Designing a nanobody against a sigma factor region 4 domain

The site on this target, an RNA polymerase sigma factor 70 region 4 type 2 domain-containing protein from Sphingomonadaceae, poses a mixed chemical problem. Its helices present nonpolar side chains, while its N-terminal strand offers backbone hydrogen bonds and acidic groups that are costly to strip of water.

The target sequence is: MTGIDEDPDRIRAAVAALPEPMRSVFRLHSADGLDYPTIGNRLGISVCEVERQLAAAIVEIGRTLSNAPDG

The starting nanobody is: QLQLVESGGGLVQPGGSLRLSCEASGFTVSEAWMGWYRQAPGKQRELVAFILSSGVTSYADSVKGRFTISRDNAKNTVYLQMNSLRPEDTAIYYCAKIVFPPSGGRLHLKEYWGKGTPVTVSS

Predicted starting complex, target first:
Amino acid sequence: MTGIDEDPDRIRAAVAALPEPMRSVFRLHSADGLDYPTIGNRLGISVCEVERQLAAAIVEIGRTLSNAPDG
Amino acid sequence: QLQLVESGGGLVQPGGSLRLSCEASGFTVSEAWMGWYRQAPGKQRELVAFILSSGVTSYADSVKGRFTISRDNAKNTVYLQMNSLRPEDTAIYYCAKIVFPPSGGRLHLKEYWGKGTPVTVSS
Repeated sequence: MTGIDEDPDRIRAAVAALPEPMRSVFRLHSADGLDYPTIGNRLGISVCEVERQLAAAIVEIGRTLSNAPDG
Repeated sequence: QLQLVESGGGLVQPGGSLRLSCEASGFTVSEAWMGWYRQAPGKQRELVAFILSSGVTSYADSVKGRFTISRDNAKNTVYLQMNSLRPEDTAIYYCAKIVFPPSGGRLHLKEYWGKGTPVTVSS
């Protein structure tokens, strides 16, 4: 099954709307390609907390996309 | 080649429980970010449950405490245990693989969806 691509501008806006530290964790991982230990060291949080924040960020991005009408 | 097949939906009374299954092929679920979406008639799709490749989970506020996402890596299968079901949980439920590919340093989201399994919560 072919995947569905979201509009990059909508993704950028949804990521920008994330509260910290979710936004930093998500950007460092998904935009900058850093692994969890490196993100944790840079942000001063545990690997476990990096994972929690990343998982929460995905659900929050999904919520934001669900609430915004697609043009 | 990538396939997701949901099953386990049906009709259930309020307060009841259902367990949805999603069998994946063409990729390994333990190496992927997986989620469950739902879409009720006339509404936008909603990501209700999510699991990182590491096994860490998160949930939408509307289902927190009632739904549990899990997986069986030996069966390459993802589950959604739905307890304390309410009429507002009525929807088609879709298993999804969620990908943020690092294409040229730009963020974009790609979702691979199954065909869905309908859940009706009604007296």

All structures and outcomes here are computed predictions, untested by experiment. Numbering runs sequentially along each chain, without an antibody scheme.

At the start, the binder's CDR1 and CDR2 lie mainly against the helix spanning target E51 to V59. Its CDR3 covers target I11, F26 and A31, then pairs with the strand at target I4 and E6.

Trial 1 is S58W+E111Q. Binder S58 hydrogen-bonds to the backbone of target A55, and binder E111 pairs with the backbone of target I4, near the like charge of target E6. After these edits, the binder likely binds far more loosely. No reliable pose emerges. Tryptophan may crowd the helix, but neither edit is isolated.

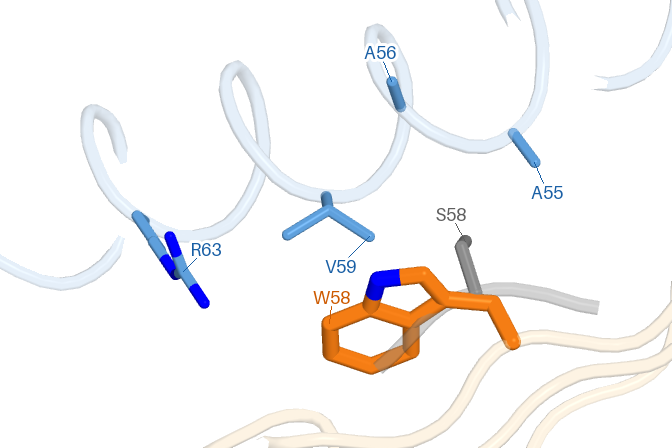
S58W beside target A55, A56, V59 and R63, with the old side chain gray, the new one orange and target residues blue. The close-ups each come from a single predicted structure, whose polar contacts are dashed; the text counts only contacts that most of the models share.

Trial 2 is K110R, at a CDR3 lysine resting against target G3 and D5. The predicted effect on binding is an improvement. Arginine keeps the contact with target G3 and forms a salt bridge with D5, probably because its broad guanidinium group reaches the carboxylate more easily. K110R is carried forward.

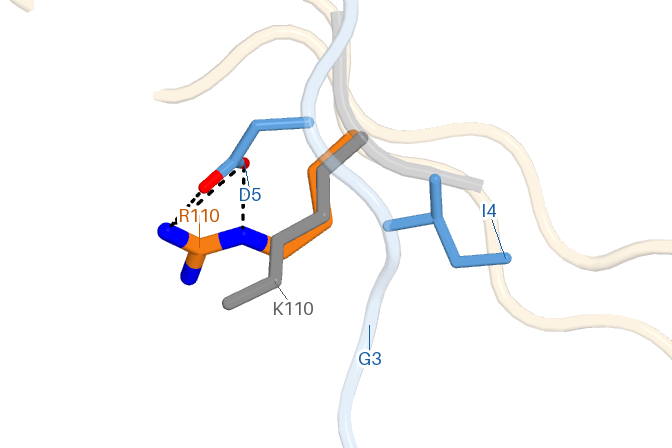
K110R beside target G3, I4 and D5.

Trial 3 is W33D+E111Q. Binder W33, in CDR1, lies against target H29, L54 and I58, while binder E111 sits along the strand. Per the model, the pair probably impairs recognition severely. Binder Q111 keeps the backbone pairing and hydrogen-bonds to target E6, but binder D33 finds no lasting partner and S58 loses its hydrogen bond. Putting a small charge where a ring covered nonpolar surface is the likelier cause, though the edits are not separated.

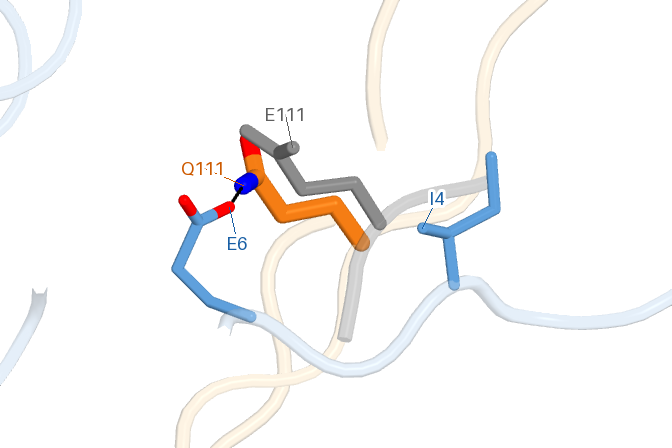
E111Q beside target I4 and E6.

Trial 4 is V56T, at a CDR2 valine touching target E51. This variant is predicted to bind about as well as the best design so far and is not kept. Threonine adds a hydrogen bond to target E51, which may only repay the cost of displacing water.

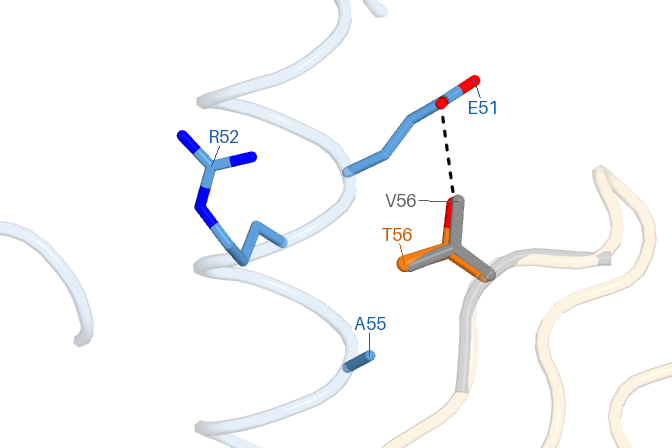
V56T beside target E51, R52 and A55.

Trial 5 is T57W, at a CDR2 threonine that only grazes target A55. After this edit, the binder is expected to bind much more loosely. Tryptophan makes no more contact than threonine, and neighbouring binder S58 loses its hydrogen bond, so the bulky ring may distort the loop.

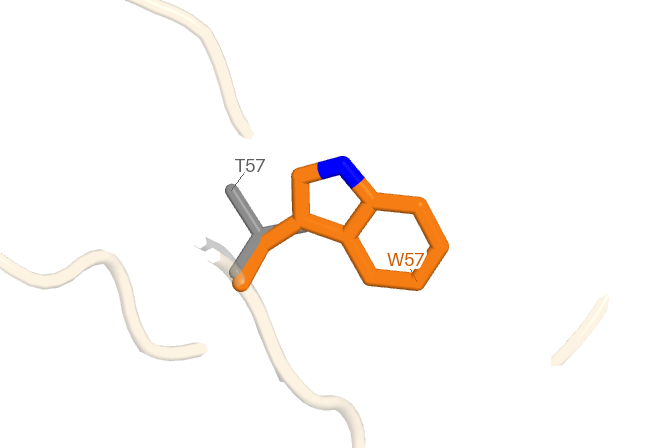
T57W, with no target residue near enough to draw.

Trial 6 is F100W+L107F, both in CDR3. Binder F100 contacts target F26, S30 and I58, and binder L107 contacts target I11, V15, F26, S30 and A31. The computed effect on binding is a large reduction. The tryptophan reaches target I11 and hydrogen-bonds to S30 but leaves I58, while the new phenylalanine retains only target S30 and A31. Together, the larger rings seem to fit poorly between the helices.

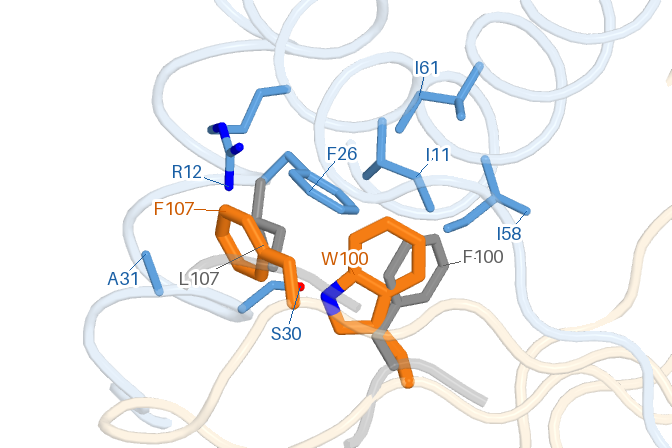
F100W+L107F among target I11, F26, S30, A31 and I58.

Trial 7 is L109H. This CDR3 leucine pairs with the backbone of target E6 and leans on target E6 and I11. Per the model, the edit probably damages recognition badly. The complex is too uncertain to read contacts from, but polar histidine plausibly makes a poor neighbour for target I11.

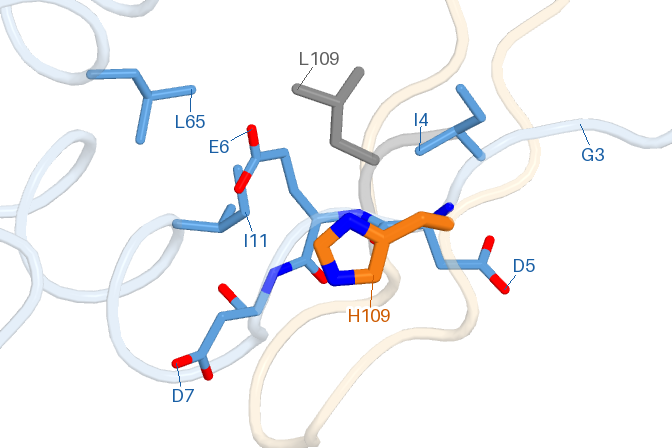
L109H laid onto the earlier pose, near target I4, E6, I11 and L65.

Trial 8 is V56N+F100Y. Binder V56 touches target E51, and binder F100 meets target F26, S30 and I58. The variant is predicted to be a far weaker binder than the best design so far, and it has no dependable placement. Burying the tyrosine hydroxyl could be costly, although the asparagine may also contribute.

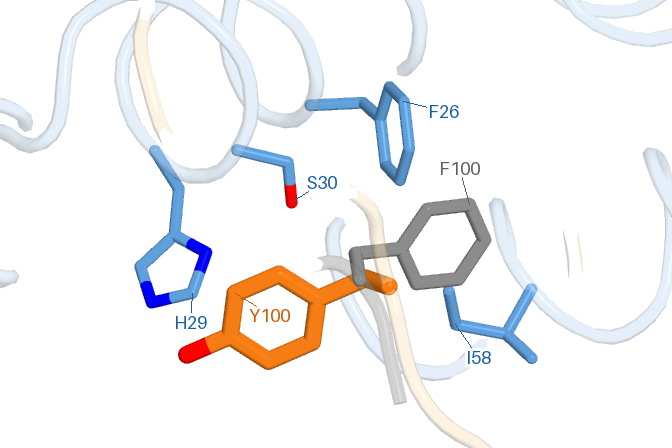
F100Y laid onto the earlier pose, near target F26, H29, S30 and I58.

Trial 9 is L107I, at the leucine spanning target I11, V15, F26, S30 and A31. After this edit, the binder is expected to bind tighter. Isoleucine touches target V15, F26 and A31 and gains no new partner, so contacts alone do not explain the result. Its branch near the backbone may steady the loop. L107I joins K110R.

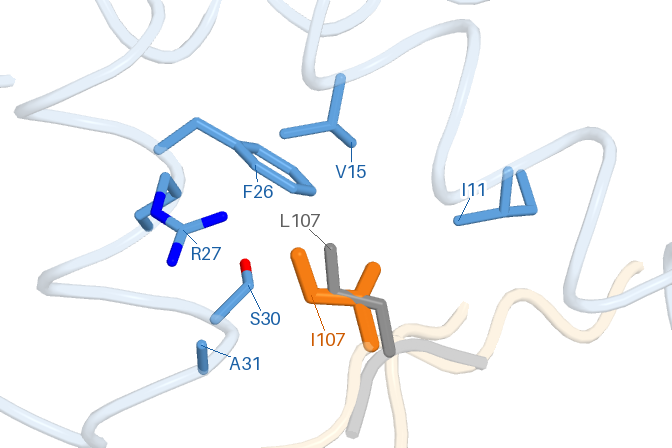
L107I among target I11, V15, F26, S30 and A31.

Trial 10 is S58A, removing the hydroxyl that bonds to the backbone of target A55. The predicted effect on binding is roughly neutral, and serine stays. Alanine rests against target A55 and V59, perhaps making up for the lost bond. Elsewhere, binder H108 lets go of target D5.

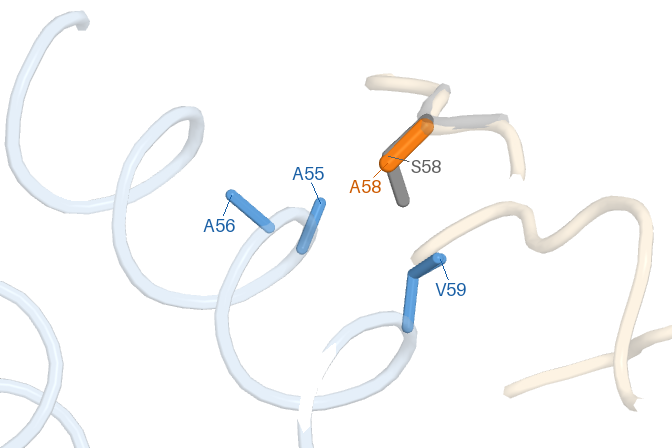
S58A beside target A55, A56 and V59.

Trial 11 repeats V56T on the updated design, where the valine still touches target E51. Per the model, recognition is probably about unchanged, and the edit is set aside. Threonine again bonds to target E51 and now touches R52, while binder H108 loses target D5. Gains and losses may cancel.

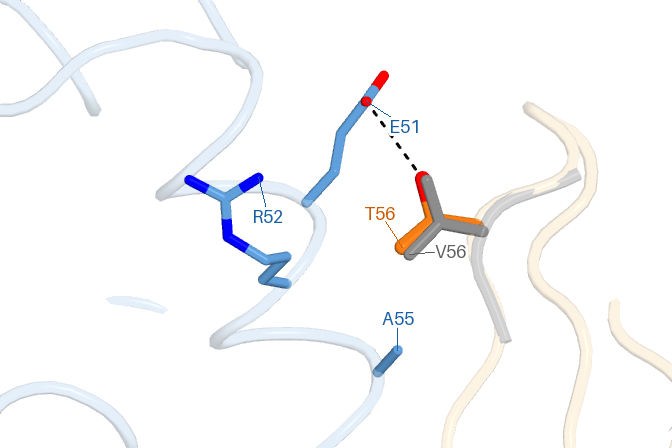
V56T near target E51, R52 and A55.

Trial 12 is R106I, at a CDR3 arginine that merely brushes target S30 and A31. The variant is computed to be a much weaker binder than the best design so far. Isoleucine makes no consistent contact, binder S58 loses its hydrogen bond, and binder H108 no longer rests on target D5. Arginine may support the loop's shape or complement the acidic N-terminal region.

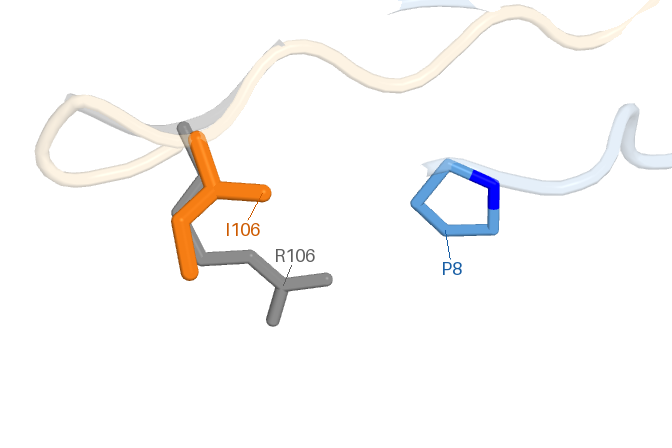
R106I near target P8.

Trial 13 is F100M+Y112M. Binder F100 lies on target F26 and I58, and binder Y112, at the end of CDR3, covers target M1, T2 and G3. After these edits, the binder is expected to bind far more loosely. No convincing pose is found. Flexible methionines may replace flat rings poorly, though either edit could be responsible.

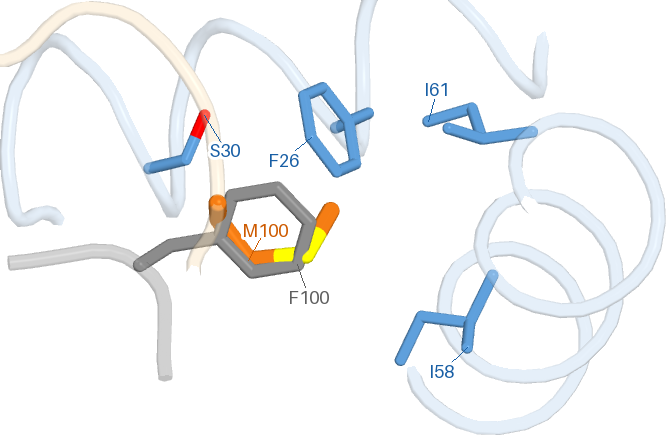
F100M near target F26, S30, I58 and I61.

Trial 14 is W33D+S58A, changing the ring on target H29, L54 and I58 and the serine bonded to target A55. The predicted effect on binding is a steep reduction. Alanine still touches target A55, but aspartate again engages nothing steadily. Because S58A alone is neutral on this design, the loss points to W33D.

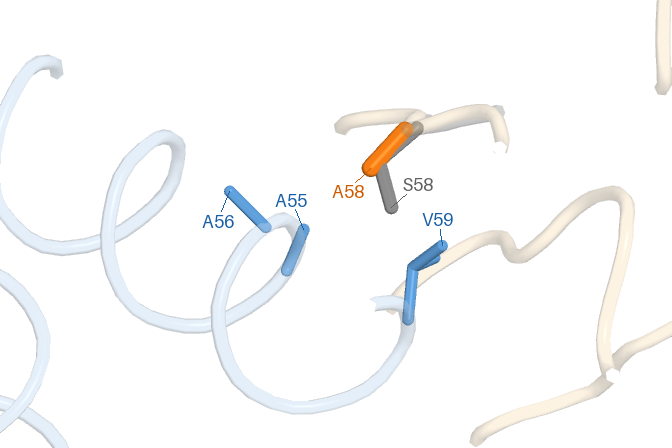
S58A near target A55, A56 and V59.

Trial 15 is V56T+P101Y. Binder V56 touches target E51, while binder P101, in CDR3, has no stable contact. Per the model, the pair probably enhances recognition. Threonine bonds to target E51, and tyrosine only skims target D5 and S30. Other contacts shift: binder F100 reaches target I61, binder R106 meets target P8, and binder R45 gains a backbone hydrogen bond with target S66. Meanwhile, binder S54 and H108 lose hydrogen bonds, and binder I107 leaves target V15. Since V56T alone is neutral, P101Y probably drives the gain, perhaps by reshaping CDR3. Both edits are carried forward.

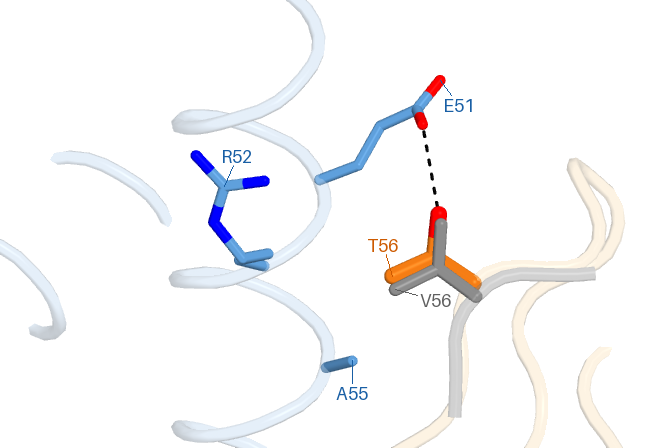
V56T alongside target E51, R52 and A55.

Trial 16 is Y59F+Y112F. Binder Y59, in CDR2, lightly touches target V59, and binder Y112 covers target T2 and G3. In predicted binding, the variant is little different from the best design so far and is not kept. Both rings hold their contacts, suggesting that the hydroxyls matter little.

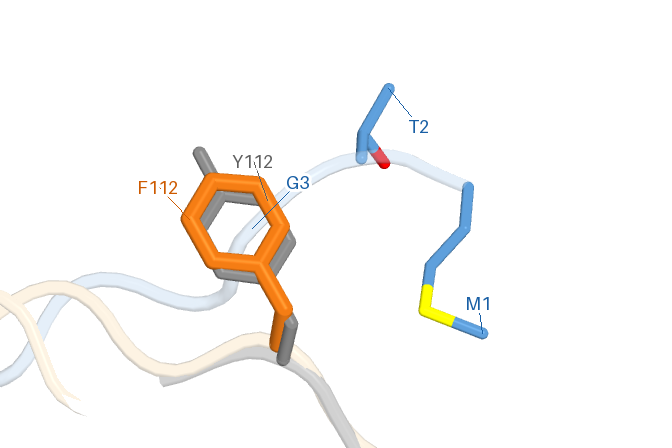
Y112F beside target M1, T2 and G3.

Trial 17 is E111I, at the glutamate paired with target I4 and close to target E6. After this edit, the binder is expected to bind much as before, so glutamate stays. Isoleucine preserves the backbone bond and removes the like charge, suggesting that the repulsion costs little.

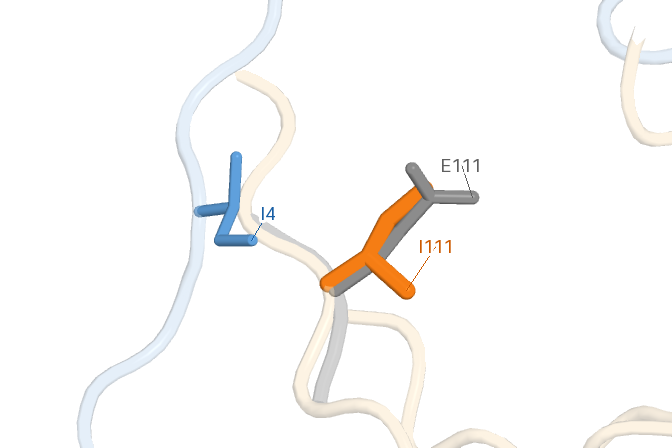
E111I beside target I4.

Trial 18 is F50A+L52H, both in CDR2. Binder F50 sits on target A55 and I58, and binder L52 on target E51, L54 and A55. The computed effect on binding is a large reduction, with no trustworthy pose. Together the edits probably strip nonpolar cover from the helix, though their separate shares are unknown.

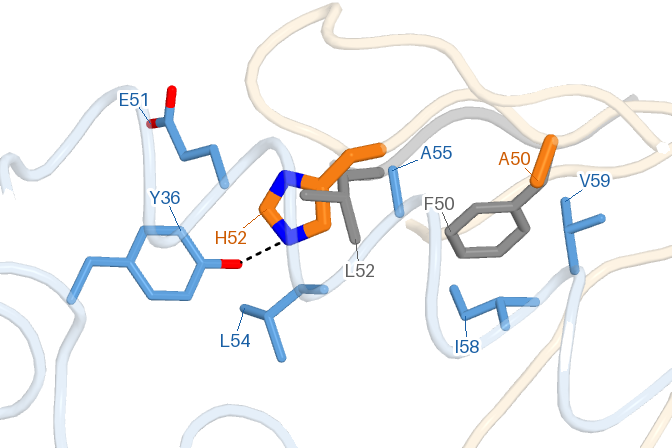
F50A+L52H near target Y36, E51, L54, A55 and I58.

The best design overall carries V56T+P101Y+L107I+K110R and is predicted to bind far better than the start, with a confidently modelled interface. Its sequence is: QLQLVESGGGLVQPGGSLRLSCEASGFTVSEAWMGWYRQAPGKQRELVAFILSSGTTSYADSVKGRFTISRDNAKNTVYLQMNSLRPEDTAIYYCAKIVFYPSGGRIHLREYWGKGTPVTVSS

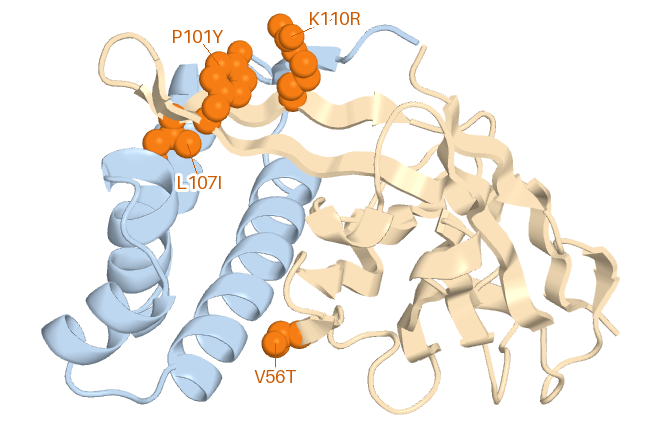
The final complex, with the target pale blue, the binder pale orange and side chains that differ from the start as orange spheres.

Against the target's helices, the predictions favor nonpolar side chains of well-matched shape: binder W33, F50, L52, F100 and I107. The evidence is clearest for W33 and I107, since the others change only in pairs. Along the target's strand, they favor backbone pairing through binder positions 109 and 111, with leucine at 109, arginine at 110 facing target D5, and either tyrosine or phenylalanine at 112. They also favor binder R106, which ends up in a salt bridge with target D9, and Y101 alongside T56.

Binder position 56 accepts valine or threonine, 58 serine or alanine, and 111 glutamate or isoleucine, with little predicted difference. The changes to avoid, on these predictions, are charged or polar groups at the nonpolar contacts, larger rings at binder 100 and 107 together, and tryptophan at binder 57 or, less certainly, 58.